Client: What is the target, and where does the binder sit?

Consultant: It is a DUF3179 domain-containing protein from Bryobacterales, possibly just one domain. The binder, a nanobody, is modelled against several strands, a helical patch and nearby loops. All structures and binding outcomes here come from computation, not experiment.

Client: Here are the sequences, each numbered sequentially, with no antibody scheme.

Target: MKPHRRTFLALLLGAPWAALPAERSARGTLTMAGGRPALRTPAGALVYPSGDEPTMGVLRDQRLLGFDMELMGAFTSPDRFTVNPIHTRSIFVHRDGKRLMVTYWCDVCAIRTYTPGKCWCCQEETALDLREKDDAP

Starting nanobody: QVKLQESGGGLVQPGGSLRLSCASSVPVSKLRLIGWYRQAPGKQRELVAGIIRGTGNVYADSVKGRFTISRDDAKNTVFLQMNSLTTEDTAVYYCNAIHLRGYRVRSYWGQGTQVTVSS

Structure prediction before any mutation:
Amino acid sequence: MKPHRRTFLALLLGAPWAALPAERSARGTLTMAGGRPALRTPAGALVYPSGDEPTMGVLRDQRLLGFDMELMGAFTSPDRFTVNPIHTRSIFVHRDGKRLMVTYWCDVCAIRTYTPGKCWCCQEETALDLREKDDAP
Amino acid sequence: QVKLQESGGGLVQPGGSLRLSCASSVPVSKLRLIGWYRQAPGKQRELVAGIIRGTGNVYADSVKGRFTISRDDAKNTVFLQMNSLTTEDTAVYYCNAIHLRGYRVRSYWGQGTQVTVSS
């Protein structure tokens, strides 16, 4: 924090920087353990992600099972991880040397979303579509 | 387009066995995942067992040691051997396949086969 201007301006411009947790990554193969989504790390340990219902909807998407995934957020314990709800910044698949966003695409309406389900426009099921962040329209 | 045909369901007494089959219109070796889900009345569909390309077999905790998934590549068929069945295993069992083309991931489902475990 650099409060060089005015004390009240520093209060207006920022929450205390030290109060915000540093964003971390959890990396592993997506699996199911104990009836819930889990990441199996390369060392073989399990990390259990949590998050809002849209986030858990993505992590329960069976099309993602077995992918090498990276989640951004914060550890609440050595094996528990809270995922940042902004999916374009927090849910990735690593494949072919690329870091890919998890997205959902409607071929009919040409609409991209970030949670699984039916297209709001035409009610057809959306396809899971892995995309580099720089490729997002 | 992946078409899946299940067979082998039926009525069985507790402690009995059944073998489910799922024939795929696409070679099993080309699928990213093929396996089995089940849905009991009033419950959400849950993973039972799957074969994940490059990773191996996965099982729900509730079926480990009792169920075995296997495949026959020459027949494009996946099997679920279910032993030591209990009434908690009563459900419709669905074959599921995941096909990856480029970076598009699609899921395909069979119509389901009923397994009923009752005395």

What holds them together?

Consultant: Mostly the binder's CDR3. Its Tyr103 and Val105 pair backbones with target Leu130 and Leu128, while its Arg104 forms salt bridges with target Asp107 and Asp129. CDR1 and CDR2 lie near target Leu65, Gly66 and Phe67.

Client: Does T55M/R104P weaken or strengthen the association?

Consultant: It is predicted to weaken it greatly. In CDR2, Thr55 only grazes target Gly66, whereas methionine also reaches Thr29, Leu30 and Thr31. But proline at binder 104 gives up both salt bridges and the packing on target Trp105, which probably outweighs that gain.

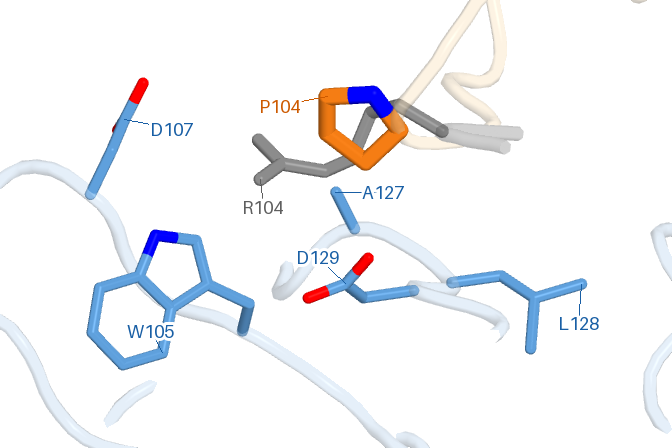
R104P beside target Trp105, Asp107 and Asp129, with the old side chain gray, the new one orange and target residues blue. These views use one predicted model apiece and draw its polar contacts as dashes; the description keeps to bonds found in a majority of the models.

Client: Should I expect T55L/H99R to leave binding intact, or change it?

Consultant: Expect a change for the better. Leu55 covers target Thr29, Thr31 and Gly66, while binder 99, in CDR3, has no lasting contact as histidine or arginine. The longer nonpolar side chain at 55 is the likelier cause, though it is not tested alone. This mutant becomes the current lead.

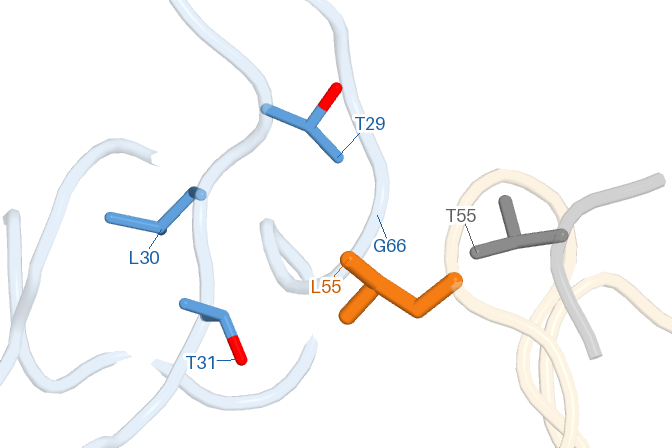
T55L with target Thr29, Leu30, Thr31 and Gly66.

Client: Is R32G/Y103W better, worse or the same as the current lead?

Consultant: Much worse, by prediction. Glycine in CDR1 loses Arg32's packing on target Phe67 and its hydrogen bond to the Gly66 backbone. Trp103 keeps tyrosine's contacts with target Leu100 and Leu130 and adds Lys98, but binder Arg104 leaves target Ala127. Either mutation could be responsible.

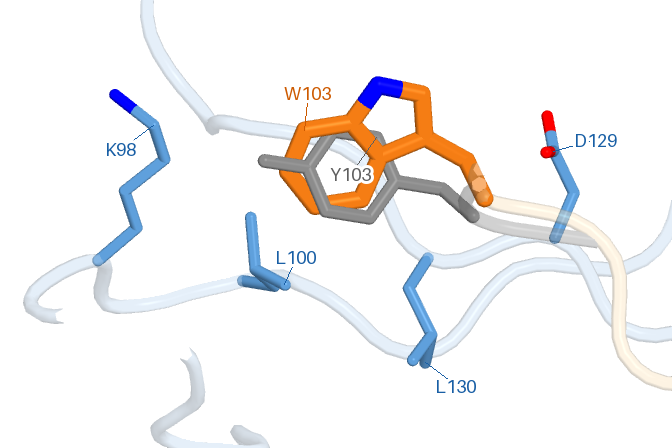
Y103W with target Lys98, Leu100, Asp129 and Leu130.

Client: Describe the change in predicted affinity from I98Y/R104Y.

Consultant: It falls steeply. In CDR3, Tyr98 adds target Gln62 to isoleucine's contact with Arg63. Tyr104 preserves arginine's packing and hydrogen-bonds to target Asp107, yet cannot form salt bridges. As with proline, the missing positive charge is a plausible cause.

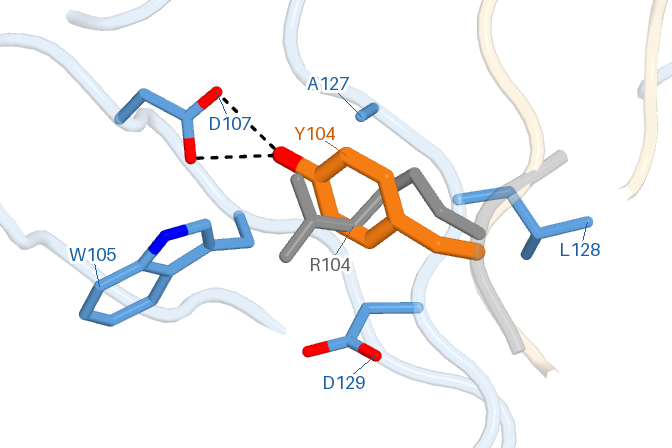
R104Y with target Trp105, Asp107, Ala127 and Asp129.

Client: Does L33Y/Y103F strengthen the association or weaken it?

Consultant: The model has it much weaker. In CDR1, Leu33 rests on target Leu65, but tyrosine finds no stable partner. Phe103 retains the backbone pairing while losing side-chain packing on target Leu100 and Leu130. Their separate costs are unknown.

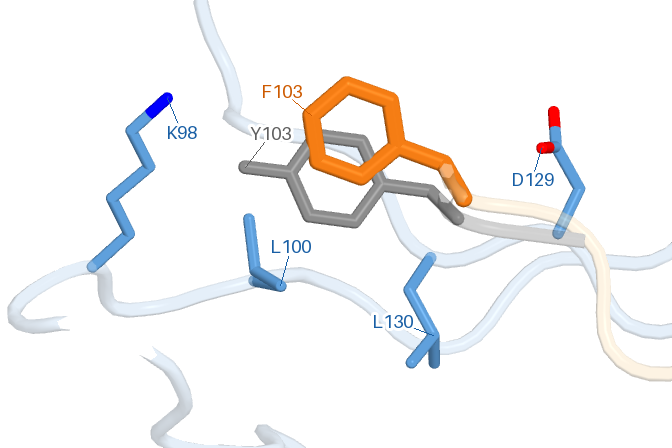
Y103F with target Lys98, Leu100, Asp129 and Leu130.

Client: Would G54S/L100F leave binding intact?

Consultant: No, predicted binding is far worse. In the current lead, Gly54 brushes target Thr29 and Gly66, and the binder's Leu100 lies against target Phe67 and Arg95. The mutant cannot be placed reliably, so there are no new contacts to explain the drop.

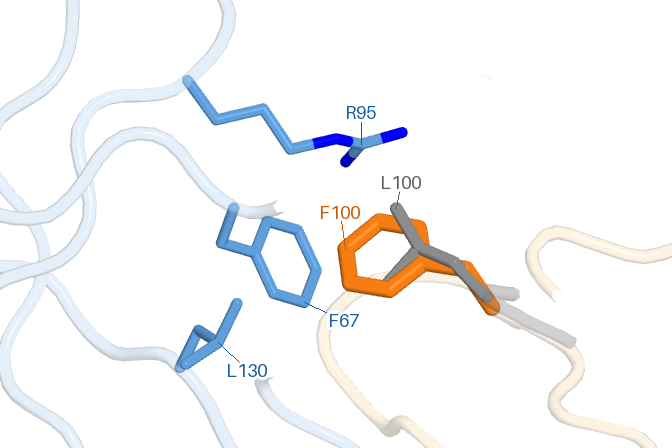
L100F with target Phe67, Arg95 and Leu130.

Client: Is I98N better, worse or the same?

Consultant: Better, in the prediction. Asparagine keeps isoleucine's packing on target Arg63 and adds hydrogen bonds to the side chain and backbone of Gln62. This mutation comes alone, so it earns the credit, probably because a small amide suits these polar neighbors. It joins the current lead.

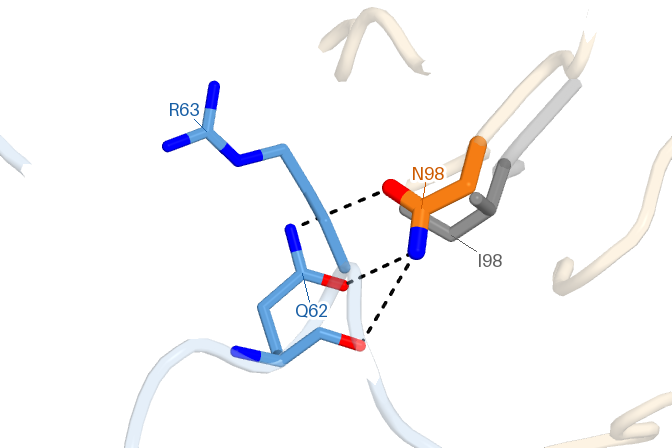
I98N with target Gln62 and Arg63.

Client: How does predicted affinity respond to L55P/S107F?

Consultant: It falls. Pro55 touches only target Gly66, abandoning Thr29 and Thr31. In CDR3, Phe107 stays on target Arg63 and reaches Glu125, but lacks serine's hydrogen bond to Gln62. Both losses may matter.

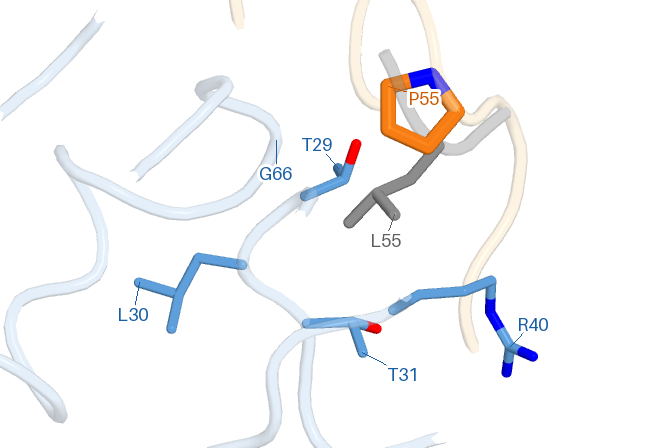
L55P with target Thr29, Thr31, Arg40 and Gly66.

Client: Does V105D/R106V weaken or strengthen the association?

Consultant: It weakens it sharply in the model. Asp105 still pairs with target Leu128 but loses valine's packing on Arg63 and Phe67, and a charge likely sits poorly in that largely nonpolar spot. Val106 also forfeits arginine's salt bridge to target Asp107 and its contact with Ala127.

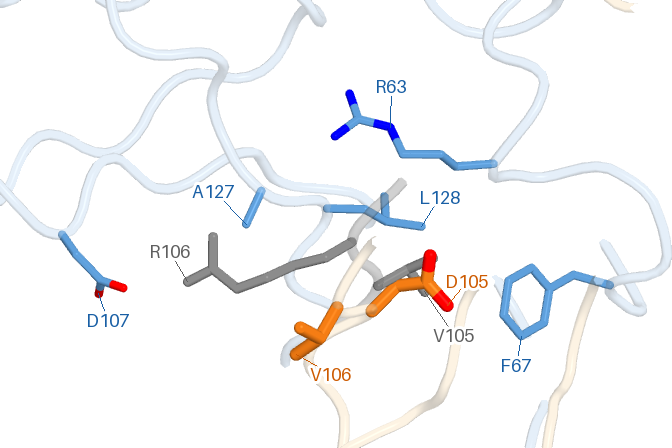
V105D/R106V with target Arg63, Phe67, Asp107, Ala127 and Leu128.

Client: Should I expect G54R/L55M to change binding?

Consultant: Yes, the predicted change is for the worse. Replacing Gly54 with arginine puts a positive charge near target Arg95, where repulsion seems likely. Met55 keeps only Thr29 of leucine's target partners, and binder Leu100 slips off target Arg95.

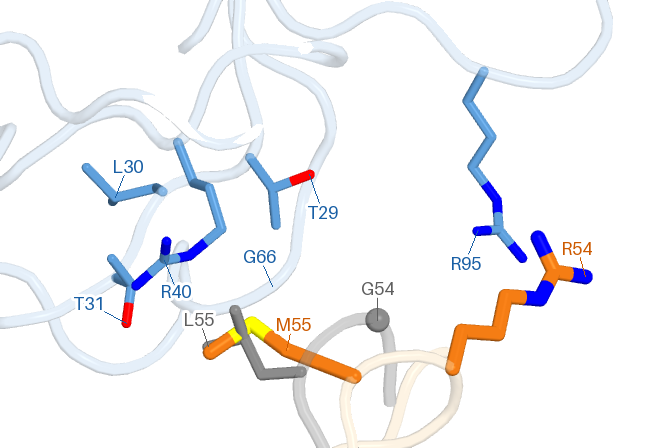
G54R/L55M with target Thr29, Thr31, Gly66 and Arg95.

Client: How does R32N compare with the current lead?

Consultant: Predicted binding is about the same. Arg32 leans on target Phe67 but sits near the like-charged Arg95. Asparagine removes that charge and hardly reaches Phe67, so the effects may cancel. Arg32 stays.

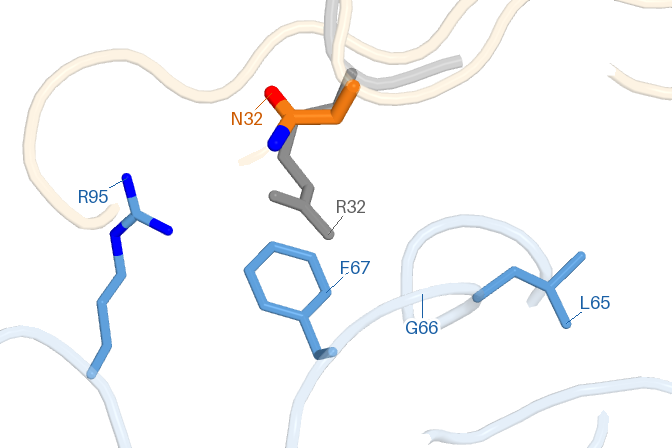
R32N with target Leu65, Gly66, Phe67 and Arg95.

Client: Describe what Y103I does to predicted affinity.

Consultant: It holds roughly steady. Isoleucine loses tyrosine's hydrogen bond to target Asp96 and its packing on Arg95, Leu100 and Leu130, but touches Asp129 and keeps the backbone pairing. The ring seems dispensable, so the earlier drops with tryptophan and phenylalanine may owe much to their partner mutations. Tyr103 remains.

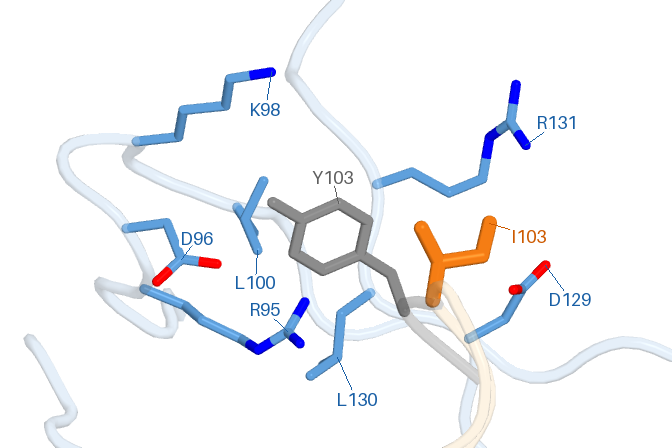
Y103I with target Arg95, Asp96, Leu100, Asp129 and Leu130.

Client: Does R32I/L100Y strengthen or weaken the association?

Consultant: The prediction is a large weakening. Ile32 still meets target Phe67, and Tyr100 adds Phe67 packing and a hydrogen bond to Arg95, which leucine only rests against. However, binder Tyr103 loses its side-chain contacts with target Arg95, Asp96 and Leu130. Y103I tolerates similar losses, so the contacts don't fully explain this.

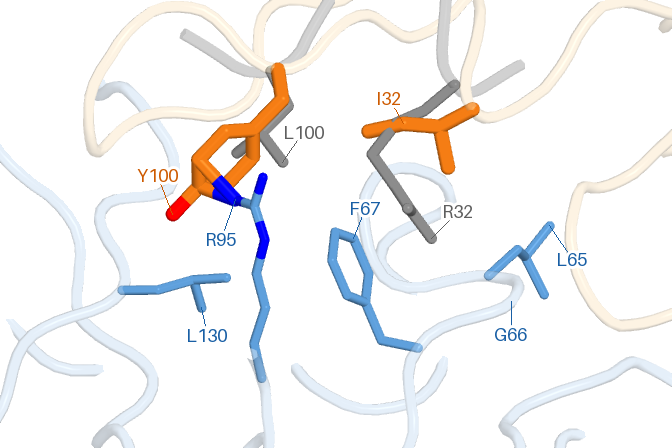
R32I/L100Y with target Leu65, Phe67, Arg95 and Leu130.

Client: Should L33A/L100E leave binding intact, or change it?

Consultant: It is expected to improve it. Glu100 turns leucine's packing on target Arg95 into a salt bridge. Ala33 gives up target Leu65, which binder Leu55 now covers, and Asn98 loses its bond to the target Gln62 backbone. The charge pairing is the likely gain, though not isolated. Both mutations enter the current lead.

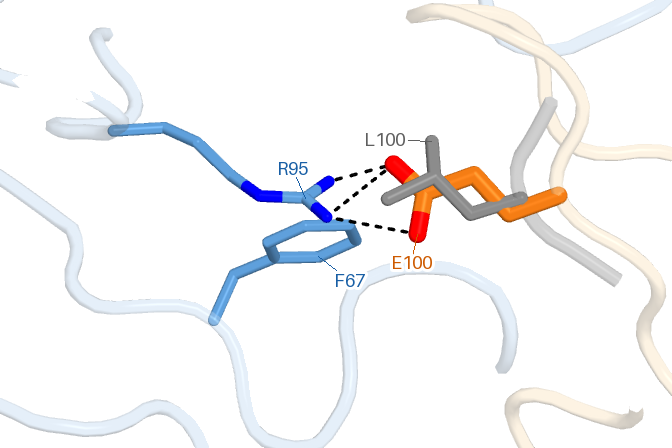
L100E with target Phe67 and Arg95.

Client: Is N96Y better, worse or the same?

Consultant: About the same, as computed. At the base of CDR3, tyrosine packs against target Gln62, which asparagine scarcely meets. But binder Asn98 and Ser107 lose their hydrogen bonds to Gln62, apparently an even trade. Asn96 stays.

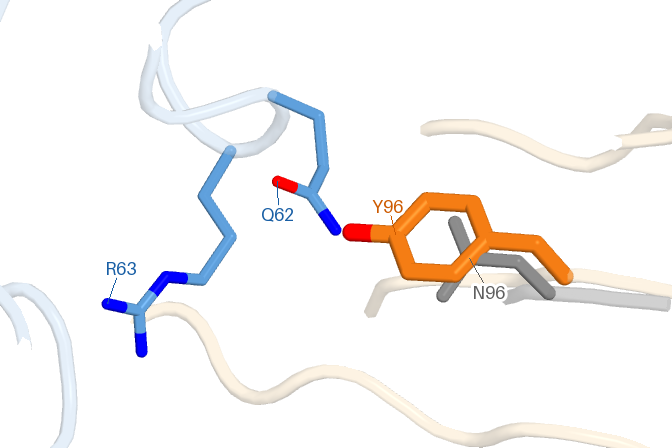
N96Y with target Gln62 and Arg63.

Client: Which design is best overall?

Consultant: The one carrying L33A/T55L/I98N/H99R/L100E. It is predicted to bind far better than the start, with a confidently modelled interface.

Its sequence: QVKLQESGGGLVQPGGSLRLSCASSVPVSKLRAIGWYRQAPGKQRELVAGIIRGLGNVYADSVKGRFTISRDDAKNTVFLQMNSLTTEDTAVYYCNANRERGYRVRSYWGQGTQVTVSS

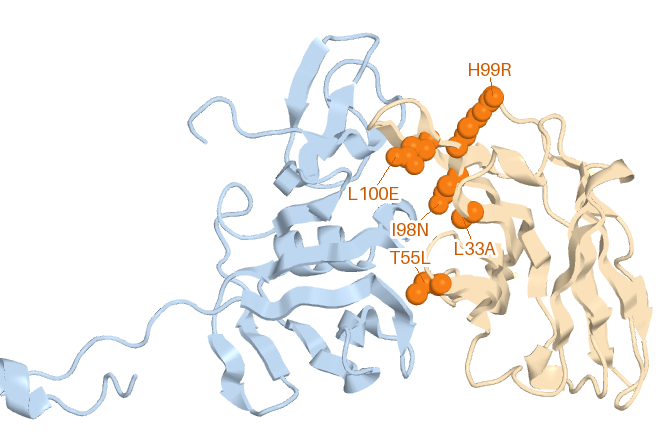
The final complex, with the target pale blue, the binder pale orange and the side chains changed from the start as orange spheres.

Client: So what does this target want from a binder?

Consultant: The predictions favor a CDR3 that pairs its backbone at 103 and 105 with target Leu130 and Leu128, and presents complementary charges: arginines at 104 and 106 for the target's Asp107 and Asp129 patch, and glutamate at 100 for its Arg95. They also favor nonpolar valine at 105 against target Phe67, small hydrogen-bonding residues at 98 and 107 for Gln62, and leucine at 55 across Thr29, Thr31, Leu65 and Gly66. Binder positions 32, 96 and 103 each tolerate at least one substitution.

They argue against removing those CDR3 arginines, putting a charge at 105 or proline at 55, placing an aromatic ring at 100, or replacing Gly54, especially with a positive residue. Those warnings all rest on paired mutations, so the blame on any single one is an inference.